The target is a bacterial NIPSNAP family protein.

Target sequence: MTHLLRKTLLGCGILSLILSFQTSQANAEEKATRFFEIRTYTTHPGKLDALHARFRDHTNRIFKKHGMQLVGYWTPTDEALKNNTLVYILAYKDQAARKKAWDAFRNDPDWKKAFQASREDGPIVKKVDSKFLTPTDYSPIK

Starting minibinder: MKTIEERVEELYKMFLYAWKNGKDTSDVADLLRELLKDLGFSKKEIFDIMVGFDFVFENATKEEHIEDFFEKLYDLAEKKKNE

Backbone model:
Amino acid sequence: MTHLLRKTLLGCGILSLILSFQTSQANAEEKATRFFEIRTYTTHPGKLDALHARFRDHTNRIFKKHGMQLVGYWTPTDEALKNNTLVYILAYKDQAARKKAWDAFRNDPDWKKAFQASREDGPIVKKVDSKFLTPTDYSPIK
Amino acid sequence: MKTIEERVEELYKMFLYAWKNGKDTSDVADLLRELLKDLGFSKKEIFDIMVGFDFVFENATKEEHIEDFFEKLYDLAEKKKNE
Repeated sequence: MTHLLRKTLLGCGILSLILSFQTSQANAEEKATRFFEIRTYTTHPGKLDALHARFRDHTNRIFKKHGMQLVGYWTPTDEALKNNTLVYILAYKDQAARKKAWDAFRNDPDWKKAFQASREDGPIVKKVDSKFLTPTDYSPIK
Repeated sequence: MKTIEERVEELYKMFLYAWKNGKDTSDVADLLRELLKDLGFSKKEIFDIMVGFDFVFENATKEEHIEDFFEKLYDLAEKKKNE
């Protein structure tokens, strides 16, 4: 009985090591690509320049502080959208990193102060849309 | 005439829908300002509450953040009514 339990424990230890190695290889392959988020802000009339200023002067620095990777920022060319819309993409190591980064960002006193100051003349953002993305195997950005 | 509880619950449902679906909250914000004016909140108090409204809309990462805001709003509204 006692020596059989010892053999079982040794066998379980070896199997656990093999499974850990296989999990480590799968995680390495997943780390070859990043987790992406595309965000679309629609501003109230006349507030796009204020949104740009908040990003330029505050938001982007605080994003980087918390590990968001800045992929790009765009305005649409459509006449109905170009004066009230900002589209941007962030990247993260994975979805767990995204959750952690946003939790830290929303609780950052520097961000809270910048947000409050930016909206002294009323609200800036009217709508927020967000979608999560994974890159395709042919994407030059991964 | 709708109760404070009914009005806050309606605002919560409209806000949550807008937040989940990337929709405009202007109608929700207008209705919230009307409720606060009806209850006699000062211009400064309304401004501060609307800053919180905008912050939650832009920065919430889960429904509980929205629930917490509207629970606090309900408590403020009931307290104001009883002054």

Every structure and outcome here is a prediction from computer models of the binder with its target, and none has been measured.

The first step is E58V, in the binder's third helix, where the glutamate forms a salt bridge with the target's R54 and rests against its F115 and V125. The variant ranks far lower than the start. The model cannot place it on the target with confidence. Valine is short and uncharged, and in this setting it apparently offers too little in exchange for the salt bridge.

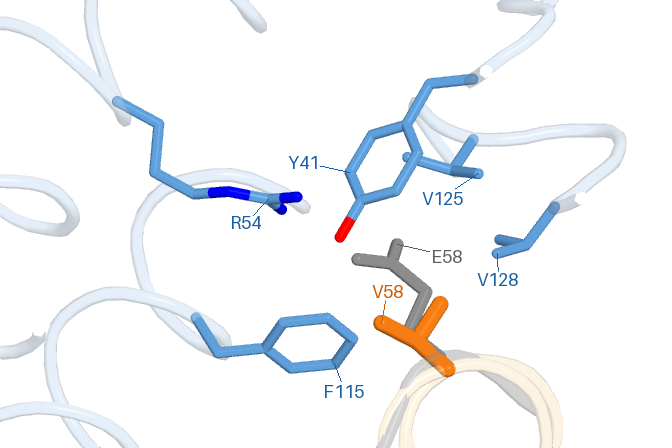
E58V beside target residues Y41, R54, F115 and V125, with the old side chain in gray, the new one in orange and the target's residues in blue. The close-ups each come from a single predicted structure, whose polar contacts are dashed; a bond that most other predictions lack is treated as absent in the text.

Back on the starting design, D54Y changes a residue one turn earlier in the same helix. This aspartate pairs with the target's R119 and lies against its F115. Predicted affinity decreases sharply, and no reliable binding arrangement emerges. Tyrosine removes the negative charge facing the arginine and adds a large ring, and either could be responsible.

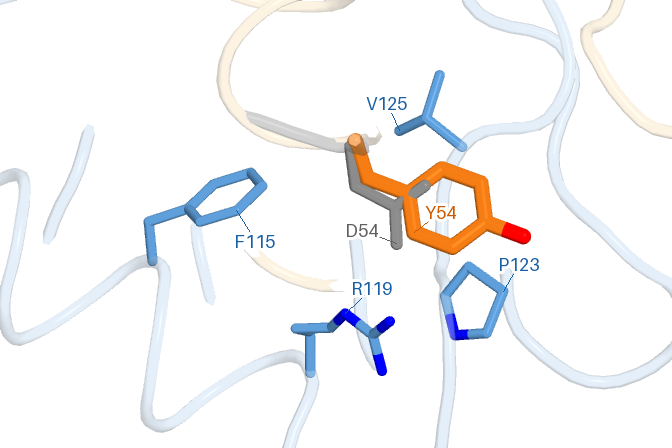
D54Y laid onto the earlier design's pose, with target residues F115, R119, P123 and V125.

Next, D24I and F55L come together. D24 sits in a binder loop against the target's K126 and K127, while F55, on helix 3, nestles among the target's W111, K112 and F115. The pair is expected to hurt badly, and leaves the binder's position uncertain. Isoleucine gives up a charge suited to the lysines, and leucine gives up a ring suited to aromatic neighbors, but their effects cannot be separated.

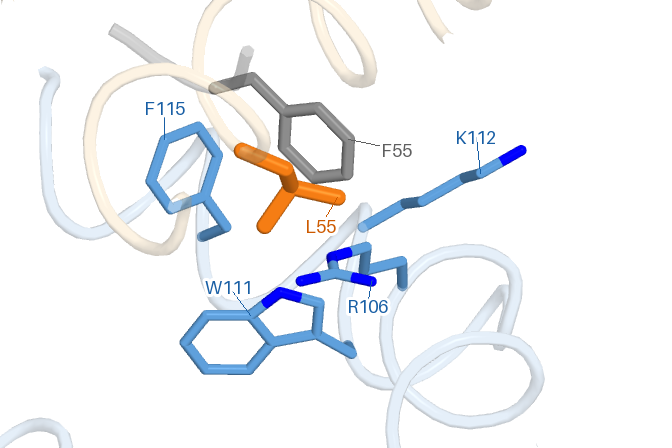
F55L with target residues R106, W111, K112 and F115.

E58L puts leucine in place of the glutamate that bridges to the target's R54. By the model, this variant is much less likely to bind than the start. There is no dependable complex to inspect, but a hydrophobic side chain longer than valine does not seem enough, by itself, to replace the charge pair.

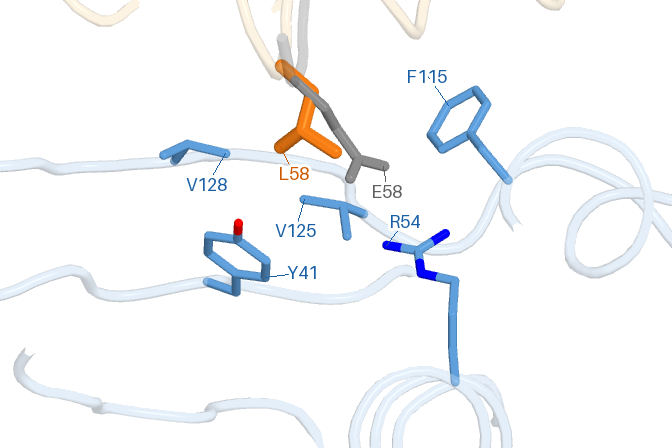
E58L among target residues Y41, R54, F115, V125 and V128.

The following step combines F55N with E58V, changing both the ring that touches the target's W111 and F115 and the acid that meets its R54. The result ranks far below the start, with no trustworthy fit to the target. Small, polar asparagine is probably a poor match for an aromatic patch, though E58V alone already causes a large drop.

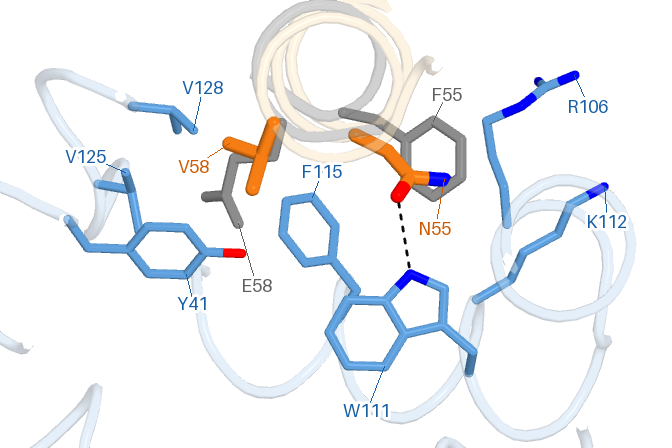
E58V and F55N, with target residues including Y41, W111, F115 and V125.

D54N and E58K alter the helix 3 acids that pair with the target's R119 and R54, respectively. Predicted affinity falls steeply from the start, and the model settles on no convincing complex. One acid becomes neutral and the other positive, so a plausible cause is the loss of both salt bridges, perhaps with repulsion between the new lysine and the target's R54.

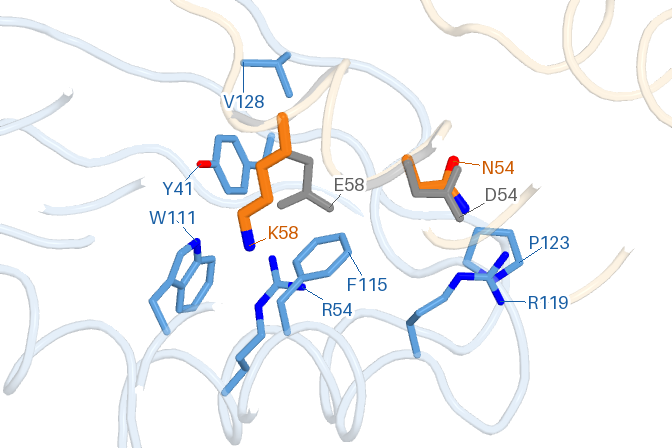
E58K and D54N laid onto the earlier design's pose, with target residues including R54, F115 and R119.

D54F swaps the aspartate beside the target's F115 and R119 for phenylalanine. Compared with the start, it is expected to hurt a great deal. The binder again lacks a well-defined placement. Phenylalanine and tyrosine fare alike, which points away from tyrosine's hydroxyl and toward the missing charge or the bulk of the ring.

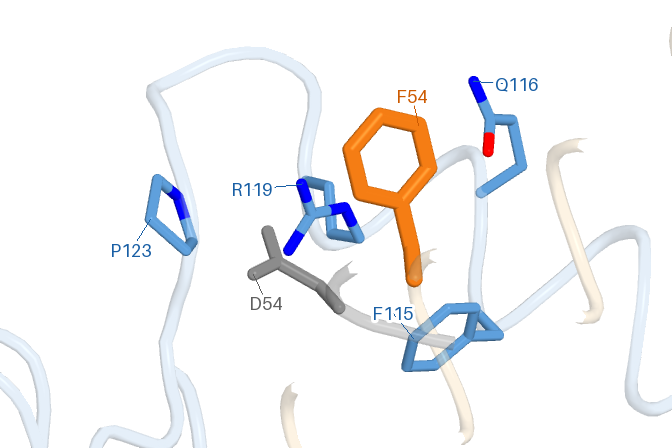
D54F near target residues F115, Q116, R119 and P123.

Farther along helix 3 comes N59K. The asparagine hydrogen bonds to the target's W111, and its backbone bonds to the target's R106. This substitution ranks far lower than the start and yields no credible bound arrangement. Lysine may be too long to keep the bond to W111, and it brings a positive charge toward an arginine.

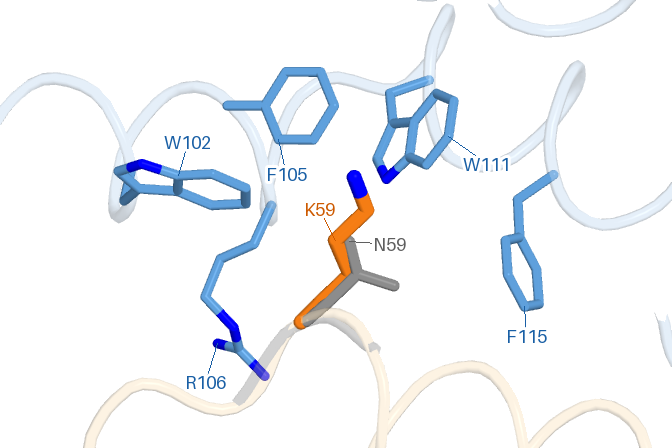
N59K laid onto the earlier design's pose, with target residues W102, F105, R106, W111 and F115.

N59F replaces the same asparagine, the partner of the target's W111, with an aromatic ring. The model finds binding much less likely than for the start, and cannot say where the binder would sit. Although the nearby target surface is rich in aromatics, phenylalanine cannot make the side-chain hydrogen bond and may not fit the space.

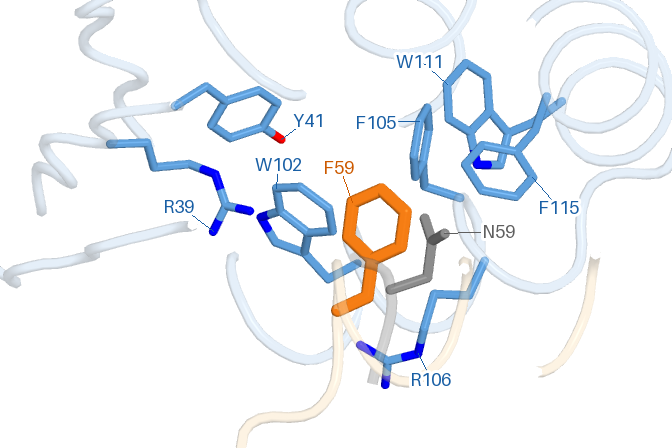
N59F with target residues including W102, F105, R106 and W111.

G22A adds a methyl group in the loop before the binder's second helix, where glycine only grazes the target's K127, V128 and D129. The variant ranks higher than the start and becomes the running best. Alanine now rests against the target's D129, and may help by filling a small gap or stiffening the loop. The gain comes even though the binder's N59 loses its backbone bond to the target's R106, and the binder's K62 approaches a like charge, the target's K99.

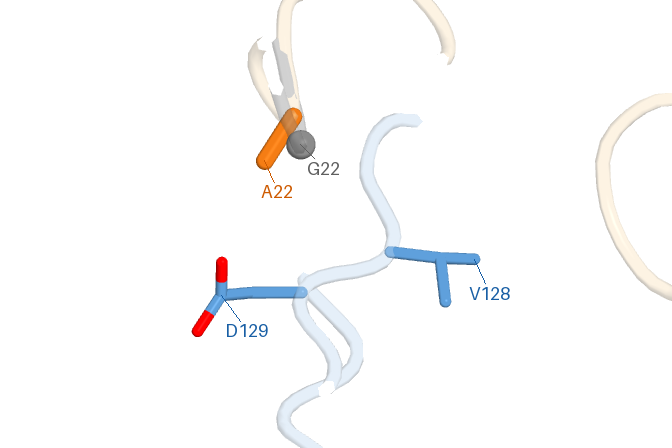
G22A beside target residues V128 and D129.

With A22 carried forward, the next step adds N59I and T61L. N59 still hydrogen bonds to the target's W111, and T61, in the loop after helix 3, touches the target's W102. Predicted affinity decreases relative to the running best. I59 lies against the target's R106 and W111, L61 reaches its W102 and D103, and the binder's E58 picks up contact with the target's Y41. The extra packing may not repay the lost hydrogen bond, though either substitution could be at fault.

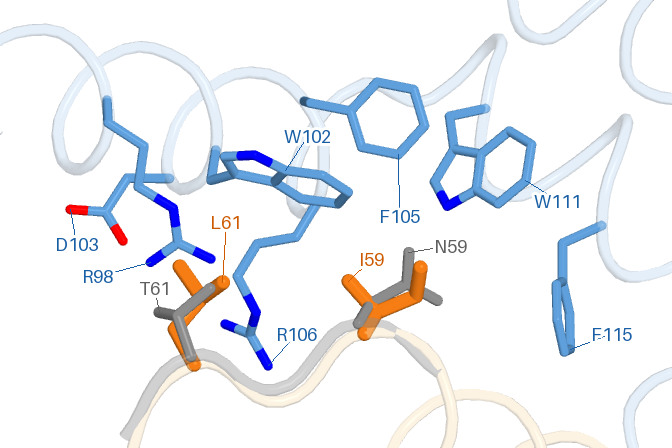
N59I and T61L, with target residues including W102, D103, R106 and W111.

E58Y and T61Q change the glutamate paired with the target's R54 and the threonine against its W102. Together they rank far below the running best, and the model gives no reliable picture of the complex. Tyrosine may crowd the site while forfeiting the salt bridge; glutamine's share is unknown.

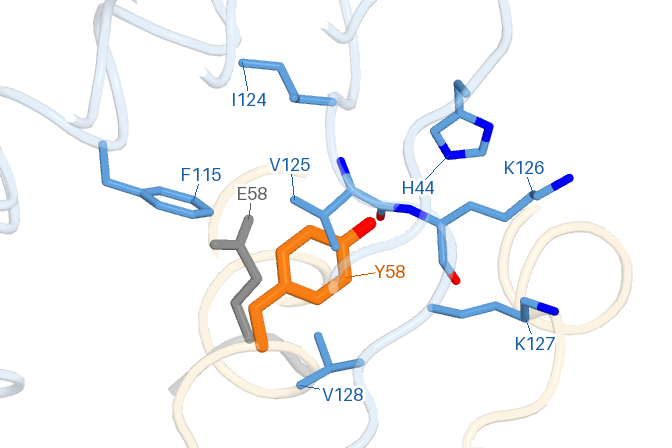
E58Y laid onto the earlier design's pose, with target residues including H44, F115, V125 and V128.

F55W and F57M replace two phenylalanines on helix 3. In the running best, F55 contacts the target's R106, W111, K112 and F115, and F57 leans on its K127. This combination is expected to hurt severely. Yet W55 keeps the same neighbors, and M57 shifts to the target's V125 and V128. The binder also gains a salt bridge from D24 to the target's K126, and contact from N59 to the target's R106. These contacts do not explain the drop.

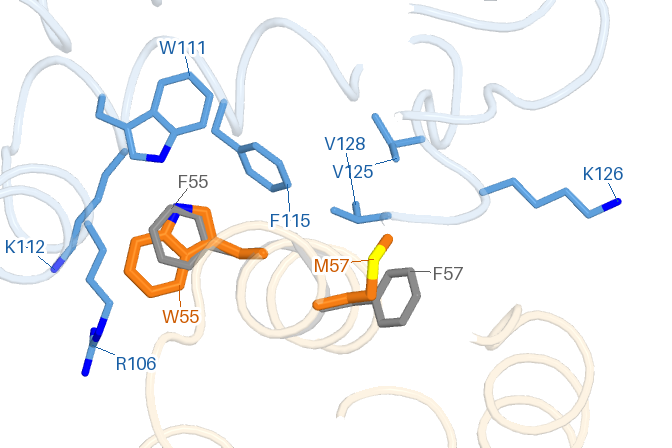
F55W and F57M, with target residues including W111, F115, V125 and V128.

Another step pairs F55Y with N59E, adding a hydroxyl to the ring in the target's W111 and F115 patch and putting an acid in place of the asparagine bonded to W111. Predicted affinity drops far below that of the running best. The binder adopts a different pose: Y55 loses the target's K112, while E59 forms salt bridges with the target's R39 and R54 and a hydrogen bond with its Y41. The new charge may draw the binder out of a better overall fit, however attractive each new contact looks.

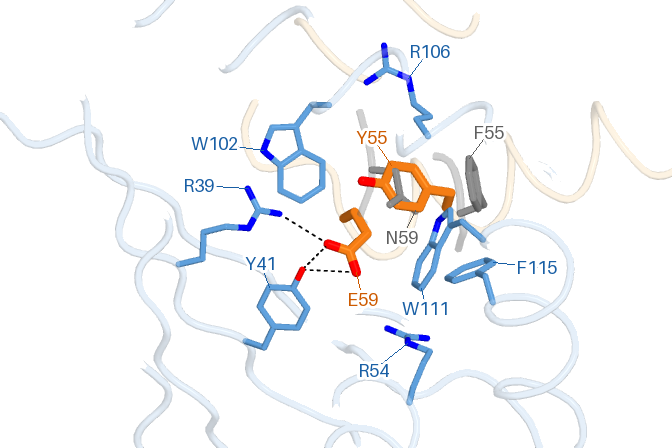
F55Y and N59E, with target residues including R39, Y41, R54 and W111.

F57V and E58V place valines side by side on helix 3. They replace the ring on the target's K127 and the glutamate that bridges to its R54 and touches its F115 and V125. The variant ranks far higher and becomes the running best. V58 fits against the target's Y41, F115 and V125, and its backbone hydrogen bonds to the target's R39, while V57 hardly reaches the target. Elsewhere, the target's K126 gains a salt bridge from the binder's D24, and its backbone gains hydrogen bonds with the backbone and side chain of the binder's T25.

E58V alone ranks far lower on the starting design, so context matters. Perhaps removing the bulky F57 lets the helix settle and bury V58. F57V is never tested alone, however, and A22 may also contribute.

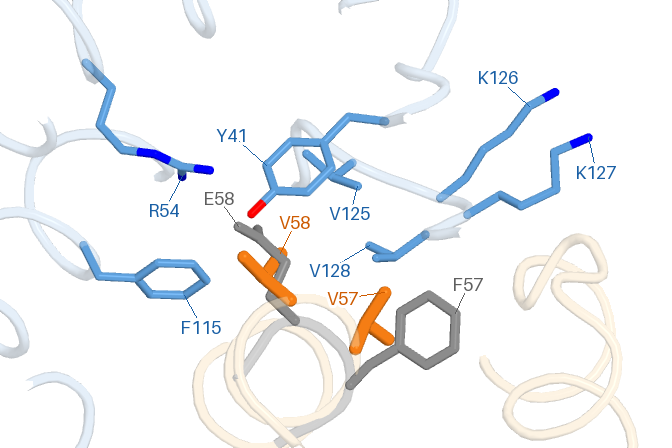
E58V and F57V, with target residues including Y41, R54, F115, V125 and K127.

On the design carrying A22, V57 and V58, T25W changes the helix 2 threonine that hydrogen bonds to the backbone of the target's K126. Binding becomes much less likely, by the model. Tryptophan keeps the bond between the backbones and lies against the target's K126 and K127, but the side-chain hydrogen bond is gone. A small hydroxyl group seems to suit this strand better than a large ring does.

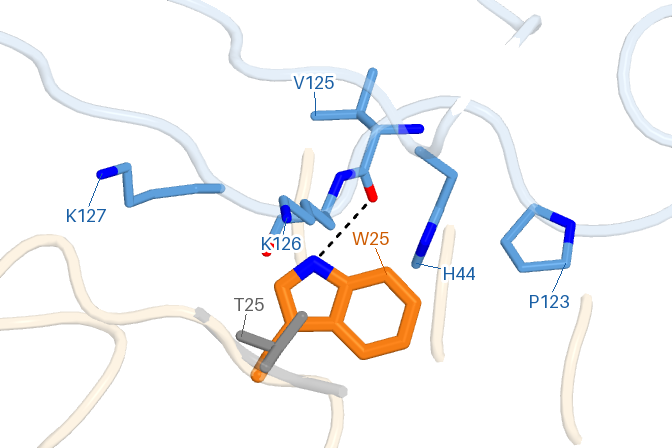
T25W with target residues H44, P123, V125, K126 and K127.

The best design overall carries G22A, F57V and E58V, and ranks far higher than the start, with a confidently predicted interface.

Final sequence: MKTIEERVEELYKMFLYAWKNAKDTSDVADLLRELLKDLGFSKKEIFDIMVGFDFVVVNATKEEHIEDFFEKLYDLAEKKKNE

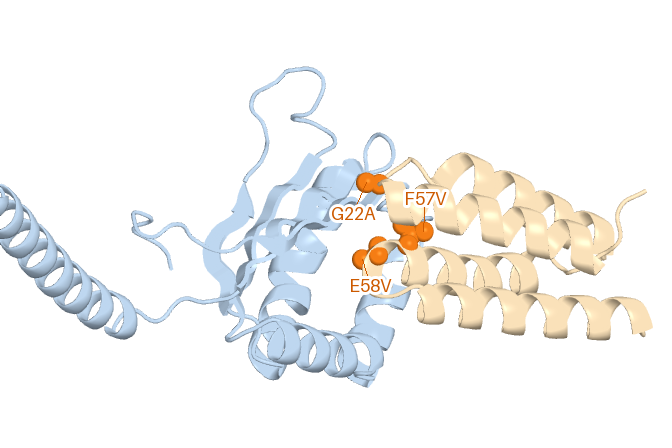
The whole final complex, with the target in pale blue, the binder in pale orange and the side chains that differ from the start as orange spheres.

The predictions favor a binder whose third helix covers the target's aromatic patch around W111 and F115. They prefer aspartate at binder position 54, facing the target's R119, phenylalanine at 55, and a compact hydrogen-bonding asparagine at 59 for the target's W111. Position 58 does best as a valine against the target's Y41, F115 and V125, but that is seen only alongside the binder's V57 and A22. While F57 remains, every variant that replaces E58 ranks far lower.

A second anchor lies along the target's strand from K126 to D129. Here the favored binder has a small alanine at 22, an acid at 24 to meet the lysine, and threonine at 25 to bond with the strand's backbone. The binder's F47, V51, T61 and H65 complete the interface, though none is tested alone.

The model argues against aromatic rings at binder positions 54 and 25, and against lysine or phenylalanine at 59. Every replacement of F55 also ranks far lower, though always in company with another substitution. Across this site, the predictions favor compact side chains that preserve well-placed polar bonds over bulkier ones that merely touch more of the target.